The target is a DUF2285 domain-containing protein from Sphingomonadaceae.

Target sequence: MPCTVFEVRRLAPEASVATRYDQQHFVTYARLLSAERAGADWREAASSILLCDVDRDPDGSRQCWESHLARAHWVVGA

Starting nanobody binder, numbered sequentially along the chain: QVQLQESGGGLVQAGGSLRLSCAASGQTRSVRFMGWFRQAPGKEREFVALINLGRGFSYYADSVQGRFTISRDNAETTVYLQMNSLKPEDTAVYYCAADDDFIDLIGLNPPYWGQGTQVTVSS

In silico complex, binder last:
């Protein structure tokens, strides 16, 4: 997999079909699911995987994490 | 406890097309993802494509985007790789892989592999 870093938006897509954003962030989704499986704290996942500044914007970081994690589950068919 | 059998490899001229198949058998009910990897002589195995067997989301390596298409048979645990506009650099042994957890599949180390099928693209 190419190790290209694409900009993470505040919210992941909610489309009923896979989007280009989803394809660009497939590795990001995999990392979020792996962190969830490992029981990682959402703050650590948001900061290290989604590059959120959790200390400066905890509410926005939480929203970013929730939307991307939900999208990750949708993409894998969970 | 999942067995994978690739077929459809062969010799093809540059610009041609080839369709690979991979049939999964055994405890396939938990297999959620299948994919293709390839290994050319003297090179490391590289990711080619994957598909989610439920939702049908597919993902491709940049080098094959637009030329290769992964698909599945809705009735069976079988996936296909349609390879169009083949180039000599596509020459490799192509391996099918399967995973019940997609985290391992995307180039890391899926638990189930086929034995491979040779694709040779001549100029």
């Amino acid at each position: 997999m190419p190790c290209t870093v694409f900009e993470v938006r505040r919210l992941a897509p909610e489309a009923s079909v896979a989007t280009r954003y989803d394809q660009q962030h497939f590795v990001t989704y995999a990392r979020l699911l792996s962190a969830e499986r490992a029981g990682a704290d959402w703050r650590e996942a948001a900061s290290s995987i989604l590059l959120c500044d959790v200390d400066r914007d905890p509410d926005g970081s939480r929203q970013c994490w929730e939307s991307h994690l939900a999208r990750a589950h949708w993409v894998v068919g969970a | 406890q999942v067995q994978l059998q690739e077929s459809g490899g062969g010799l093809v001229q540059a610009g041609g097309s080839l369709r690979l198949s991979c049939a999964a058998s055994g405890q396939t009910r938990s297999v959620r993802f299948m994919g293709w990897f390839r290994q050319a002589p003297g090179k490391e195995r590289e990711f080619v494509a994957l598909i989610n067997l439920g939702r049908g989301f597919s993902y491709y390596a940049d080098s094959v985007q637009g030329r290769f298409t992964i698909s599945r048979d809705n009735a069976e645990t079988t996936v296909y790789l349609q390879m169009n506009s083949l180039k000599p650099e596509d020459t490799a042994v192509y391996y099918c892989a399967a995973d019940d957890d997609f985290i391992d599949l995307i180039g890391l180390n899926p638990p189930y592999w086929g034995q491979g099928t040779q694709v040779t693209v001549s100029s």

All structures and outcomes here are computed predictions about the binding interface, not measurements.

## Candidate 1

What does the replacement N52I, in the binder's CDR2, do to the starting design?

Result: The candidate comes out ahead in the prediction and becomes the parent. N52 hydrogen-bonds to the backbone of target V76, whereas I52 nestles against target F26, V75 and V76. Burying a branched hydrocarbon among these nonpolar residues probably outweighs the lost bond. Binder R32 also gains a hydrogen bond to the target's G77 backbone, and binder I103 reaches target R37.

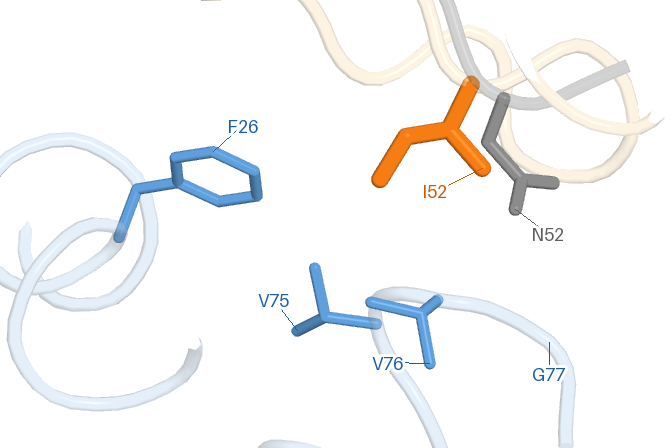
N52I beside target F26, V75, V76 and G77, with the old side chain gray, the new one orange and target residues blue. In every panel, a dashed line is a polar contact in that particular model; only those that persist from model to model count as bonds in the text.

## Candidate 2

How do R55Y and Y59I, both in CDR2, compare with the parent?

Result: The pair comes out behind and is dropped. R55 lies against target W74 and hydrogen-bonds to its backbone; Y55 does neither, resting on target G77. I59 still meets target F26, but binder F57 loses that ring. Losing the hold on W74 is a plausible cost, though neither replacement is isolated.

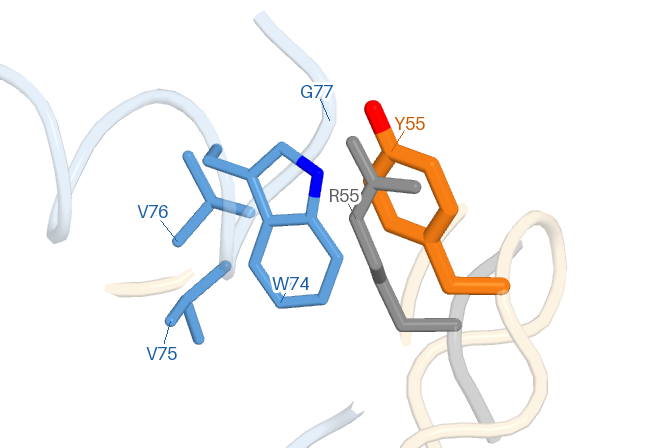
R55Y with target W74, V75, V76 and G77.

## Candidate 3

Does S58L, in CDR2, make a difference?

Result: The prediction is about level, so S58 stays. Serine and leucine both hydrogen-bond to target Q23 through their backbone, which may explain why the side chain matters little. Binder R32 loses its bond to target G77 at no evident cost.

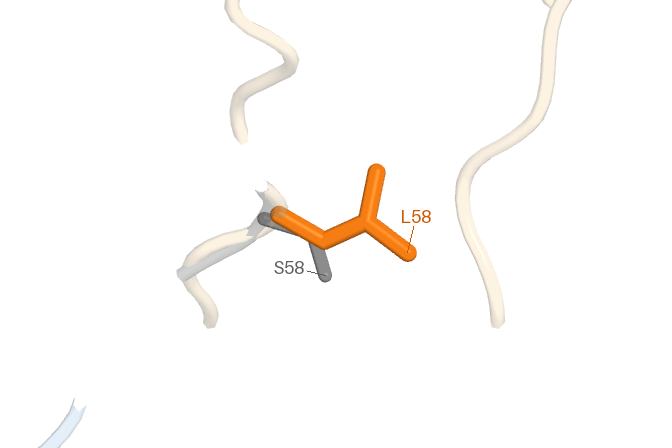
S58L, with no target residue close enough to draw.

## Candidate 4

What happens with L50R in CDR2?

Result: It falls far behind in the prediction and is discarded. L50 sits against target F26, while the arginine variant cannot be placed reliably on the target. A long, charged side chain may be hard to accommodate in this nonpolar spot.

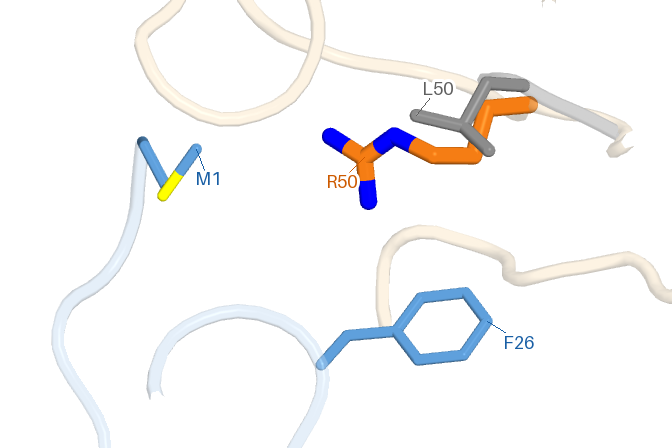
L50R near target M1 and F26.

## Candidate 5

How does the binder fare with F33N in CDR1 and Y59R in CDR2?

Result: This candidate comes out behind, leaving the parent unchanged. The parent's F33 covers target V76 and its Y59 leans on target F26. The new binding geometry is uncertain, but trading aromatic rings for polar groups plausibly suits these hydrophobic partners poorly.

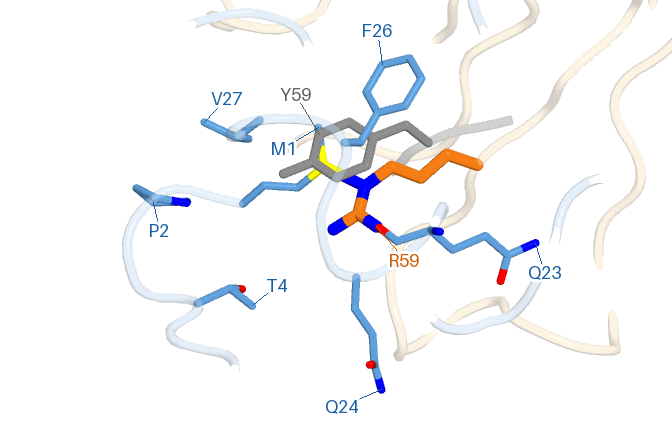
Y59R amid target residues including Q23, F26 and V27.

## Candidate 6

Where do R55F and Y59E in CDR2, with F102M in CDR3, leave the design?

Result: They leave it far behind the parent, and none is kept. The replacements disturb R55's hold on target W74, Y59's on F26, and F102's on A30 and V76. No dependable arrangement of the complex emerges, so the loss cannot be traced to one position.

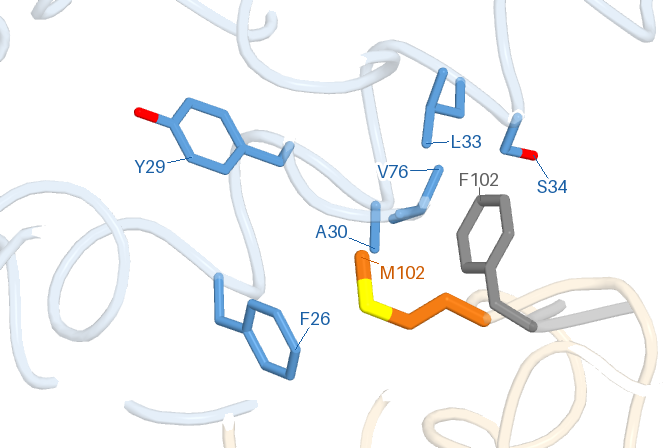
F102M with target residues including F26, A30, L33 and V76.

## Candidate 7

What comes of combining Y59K in CDR2 with I106V in CDR3?

Result: The prediction puts the candidate behind, and the parent stands. K59 keeps tyrosine's contact with target F26, adds M1 and hydrogen-bonds to the Q23 backbone. I106 only grazes target F26 and A30, whereas V106 settles against target A30 and R31. Binder L108 also reaches target M1, while binder R32 loses its bond to G77. These contacts do not readily explain the decline.

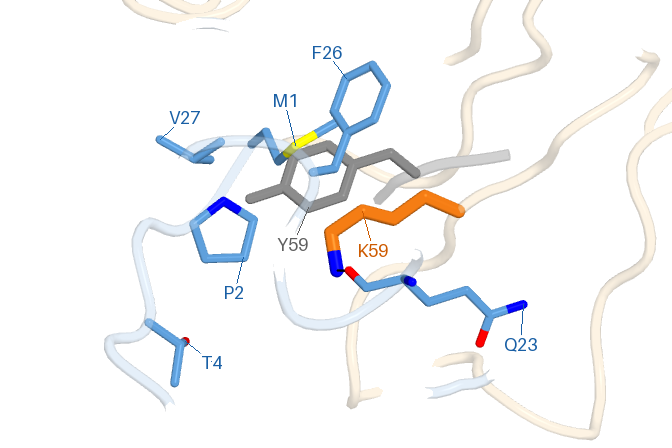
Y59K near target residues including M1, Q23 and F26.

## Candidate 8

What is the effect of D101G in CDR3?

Result: The candidate comes out about even and is not adopted. D101 forms a salt bridge with target R37, while glycine has no lasting contact; binder R32's bond to target G77 also goes. The bridge seems to contribute little, perhaps because water solvates the separated charges nearly as well.

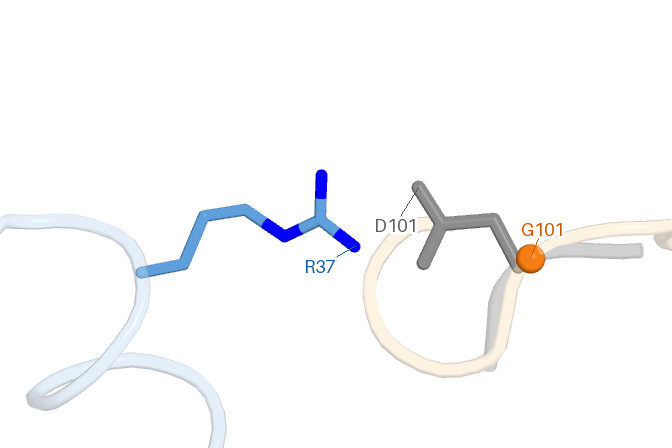
D101G beside target R37.

## Candidate 9

How does L50G, in CDR2, compare with the parent?

Result: The two are roughly tied in the prediction, and L50 remains. Glycine gives up leucine's contact with target F26, and binder R32 again lets go of target G77. Since removing the side chain is tolerated, the setback with L50R probably reflects arginine's bulk or charge more than the missing leucine.

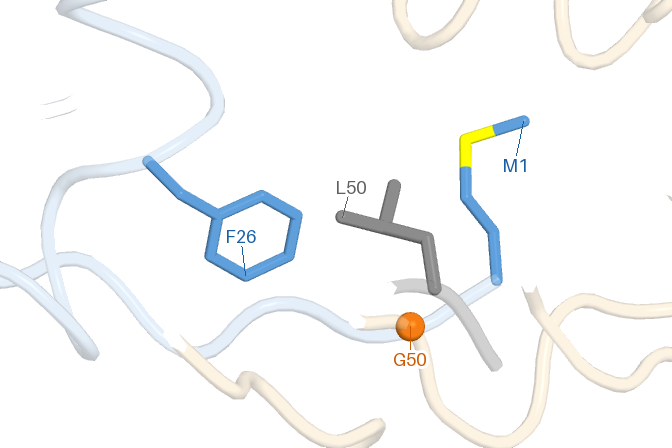
L50G near target M1 and F26.

## Candidate 10

What follows from R55N and F57D in CDR2, together with F102R in CDR3?

Result: The candidate lands far behind and is set aside, with no trustworthy placement on the target. In the parent, F57 spans target A18, D22, Q23, F26 and V75, F102 covers A30 and V76, and R55 holds W74. Swapping both rings for charges probably undermines the nonpolar packing, and D57 might be repelled by target D22, but the individual effects are unresolved.

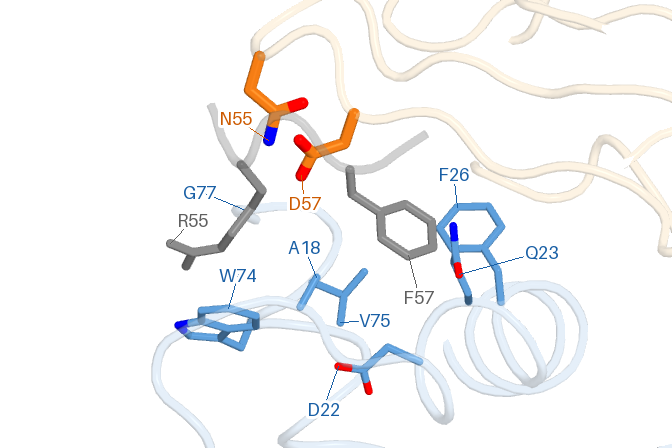
F57D and R55N with target residues including D22, F26, W74 and V75.

## Candidate 11

How do L50S and Y59E in CDR2 fare alongside I106L in CDR3?

Result: Together they come out far behind, so the parent is retained. L50 and Y59 both lie on target F26, and I106 brushes F26 and A30; the new contacts cannot be established. Given that position 50 tolerates glycine, suspicion falls on glutamate at 59, whose negative charge is a poor match for an aromatic face. It is not tested alone, however.

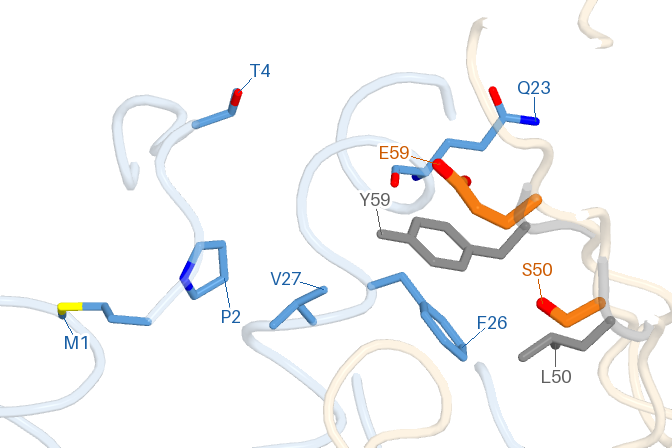
Y59E and L50S near target residues including M1, Q23 and F26.

## Candidate 12

What do I52E, R55H and S58D do to CDR2?

Result: The prediction places this candidate far behind, and it is abandoned. The model is too uncertain to show new contacts. Glutamate may carry charge into isoleucine's site among target F26, V75 and V76, and histidine may be too short to match arginine's bond to target W74. Aspartate could in principle keep serine's backbone bond to target Q23.

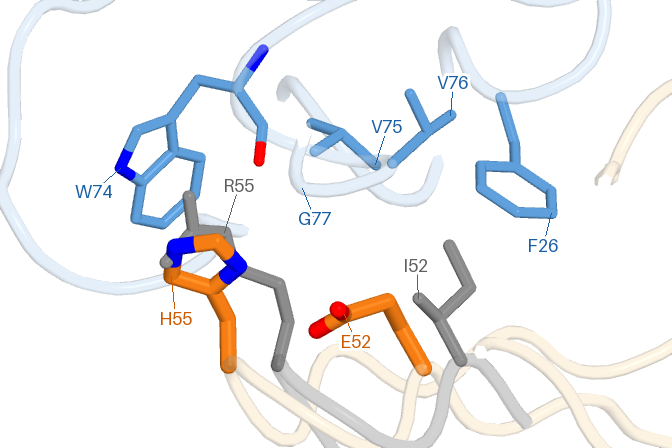
R55H and I52E with target F26, W74, V75, V76 and G77.

## Candidate 13

What happens when R32I in CDR1 accompanies Y59E in CDR2?

Result: The design drops far behind, and neither replacement is kept. Its position on the target is unresolved. Isoleucine's side chain cannot make R32's hydrogen bonds to the backbone of target V76 and G77, and glutamate removes the ring resting on target F26. Every candidate carrying Y59E has trailed badly, though always with other replacements present.

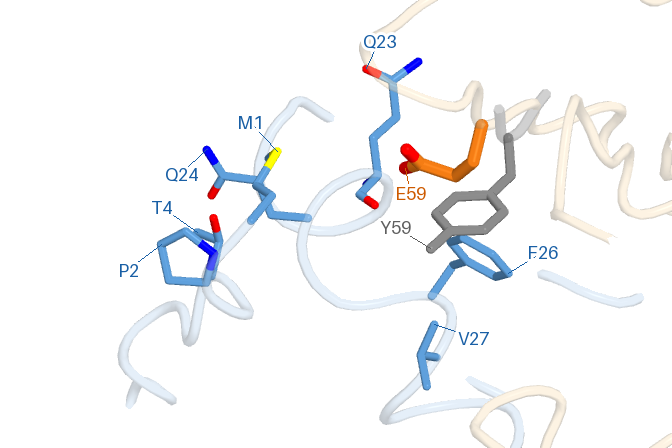
Y59E amid target residues including Q23, F26 and V27.

## Candidate 14

How does the parent respond to I52D in CDR2 and I103L in CDR3?

Result: The candidate comes out behind and is not carried forward. Where I52 fits against target F26, V75 and V76, aspartate only skims V75. Position 103 shifts from target S34 and R37 to A30, L33 and R37. The neighbors rearrange too: binder L50 and F57 leave target F26, F57 trades Q23 for W74, binder F47 meets F26, and Y59 reaches V75. A charge unsettling the hydrophobic center is a plausible cause.

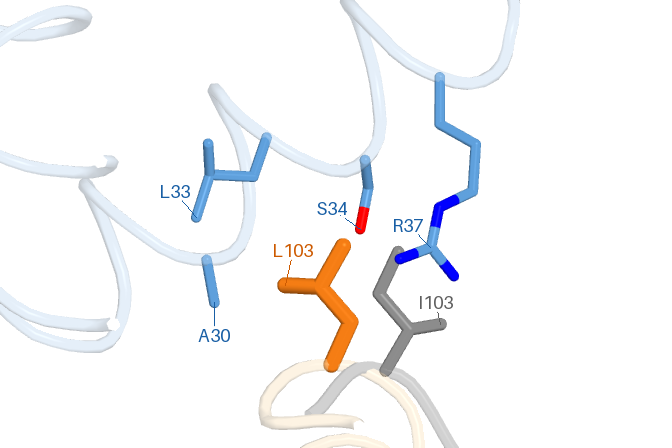
I103L with target A30, L33, S34 and R37.

## Candidate 15

What about F33Y in CDR1, G54R in CDR2 and I103L in CDR3?

Result: This set comes out ahead in the prediction and forms the new parent. Y33 preserves phenylalanine's packing on target V76 and adds a hydrogen bond to its backbone, while binder R32 loses its own bond there. R54 just reaches target G77, where glycine had no stable contact. L103 adds target L33 to S34 and R37. Any of these could help. Leucine's presence here also hints that I52D caused the previous decline.

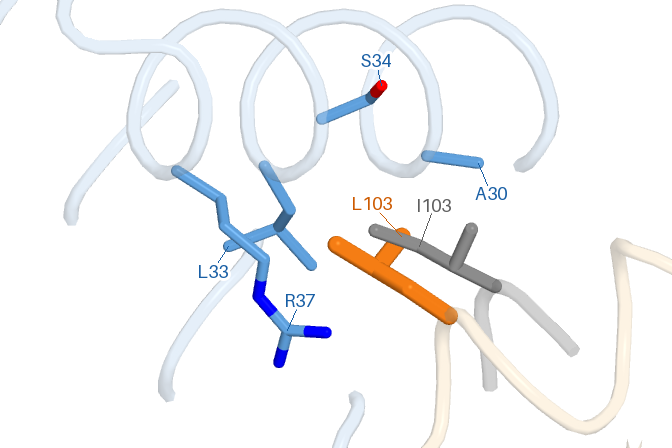
I103L beside target A30, L33, S34 and R37.

## Candidate 16

Does V31I, in the binder's CDR1, change anything?

Result: It comes out about level with the parent, which keeps V31. Neither side chain consistently touches the target, so the extra carbon appears to have nothing to engage.

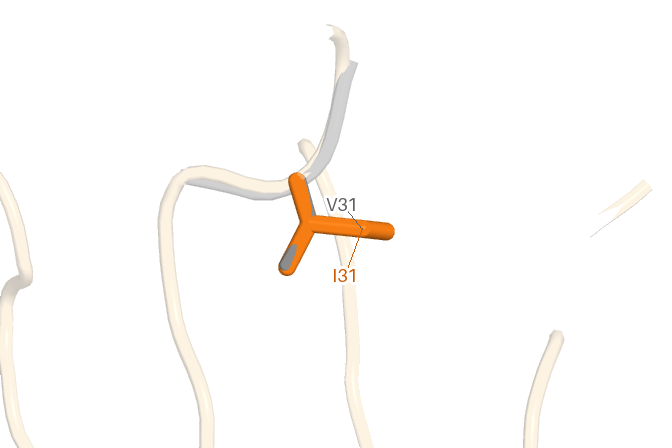
V31I, with no target residue near enough to show.

## Candidate 17

How do L50V in CDR2 and F102G in CDR3 fare?

Result: They put the candidate far behind and are rejected; no reliable complex is predicted. L50 contacts target F26, whereas F102 stretches across target F26, A30, L33 and V76. Because leucine proved dispensable in an earlier parent, losing the phenylalanine ring is the likelier cause, although valine's own effect is unknown.

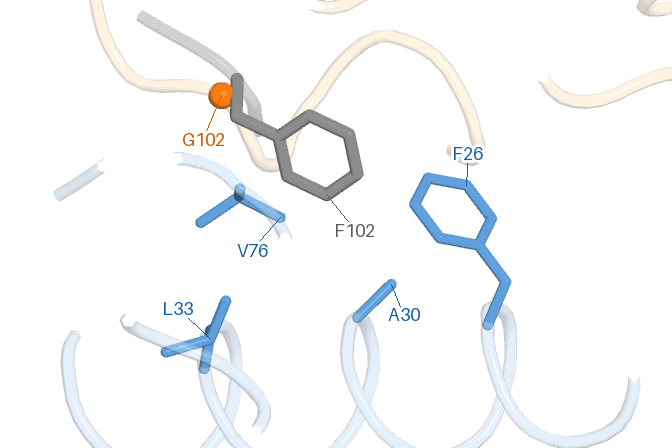
F102G with target F26, A30, L33 and V76.

## Candidate 18

What do L105F and L108G, both in CDR3, bring?

Result: The candidate moves ahead in the prediction and takes over as parent. Neither position keeps a persistent contact with the target before or after, so contacts do not explain the gain. An effect on the loop's shape is possible.

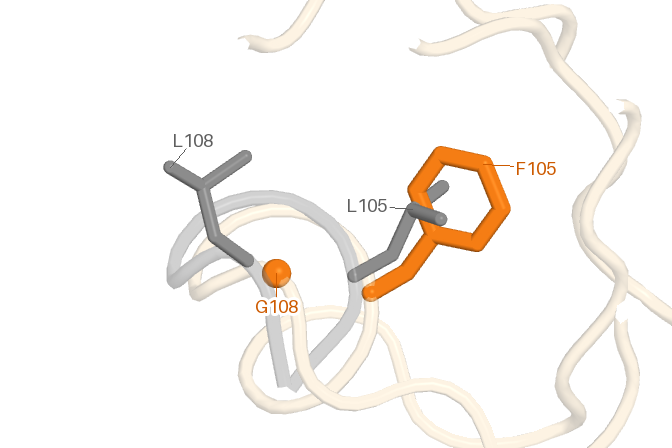
L105F and L108G, with no target residue in drawing range.

## Candidate 19

How does the binder do with S30I in CDR1 and D104R in CDR3?

Result: It comes out ahead, and both replacements are kept. Binder position 30 has no regular contact as serine or isoleucine. D104 grazes target R37, and R104 has no lasting contact at all. The contacts leave this improvement unexplained.

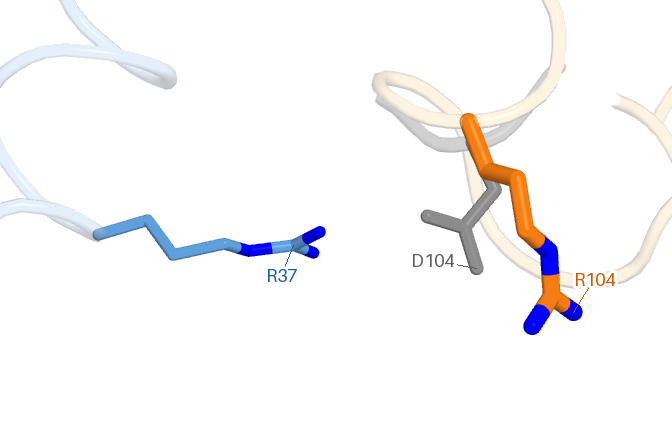
D104R near target R37.

## What the target wants

Candidate 19 is the best design overall, far ahead of the start in the prediction and with a confidently modelled interface. It carries S30I, F33Y, N52I, G54R, I103L, D104R, L105F and L108G.

Final sequence: QVQLQESGGGLVQAGGSLRLSCAASGQTRIVRYMGWFRQAPGKEREFVALIILRRGFSYYADSVQGRFTISRDNAETTVYLQMNSLKPEDTAVYYCAADDDFLRFIGGNPPYWGQGTQVTVSS

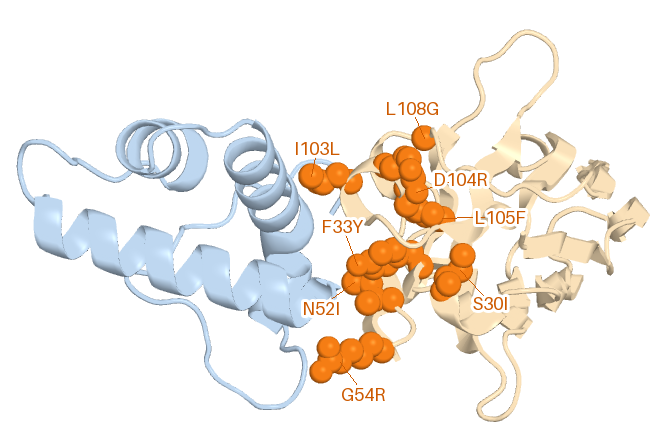
The whole final complex, target pale blue and binder pale orange, with side chains that differ from the start as orange spheres.

The predictions favor hydrophobic coverage of target F26, A30, L33, V75 and V76. Isoleucine at binder position 52 has the clearest support, since it improves the design on its own. Aromatic rings at 57, 59 and 102 and leucine at 103 complete the packing, though their evidence comes from combined replacements.

Beside this patch, the favored design offers hydrogen-bond donors to the target's backbone: R55 to W74, Y33 to V76, and R32 and R54 to G77. Binder positions 31 and 58 accept the aliphatic replacements tried, and either the L50 side chain or D101's salt bridge can go with little predicted change.

The predictions disfavor arginine at 50 and, less certainly, acidic residues at 52, 57 or 59, replacing R55, and removing the ring at 102.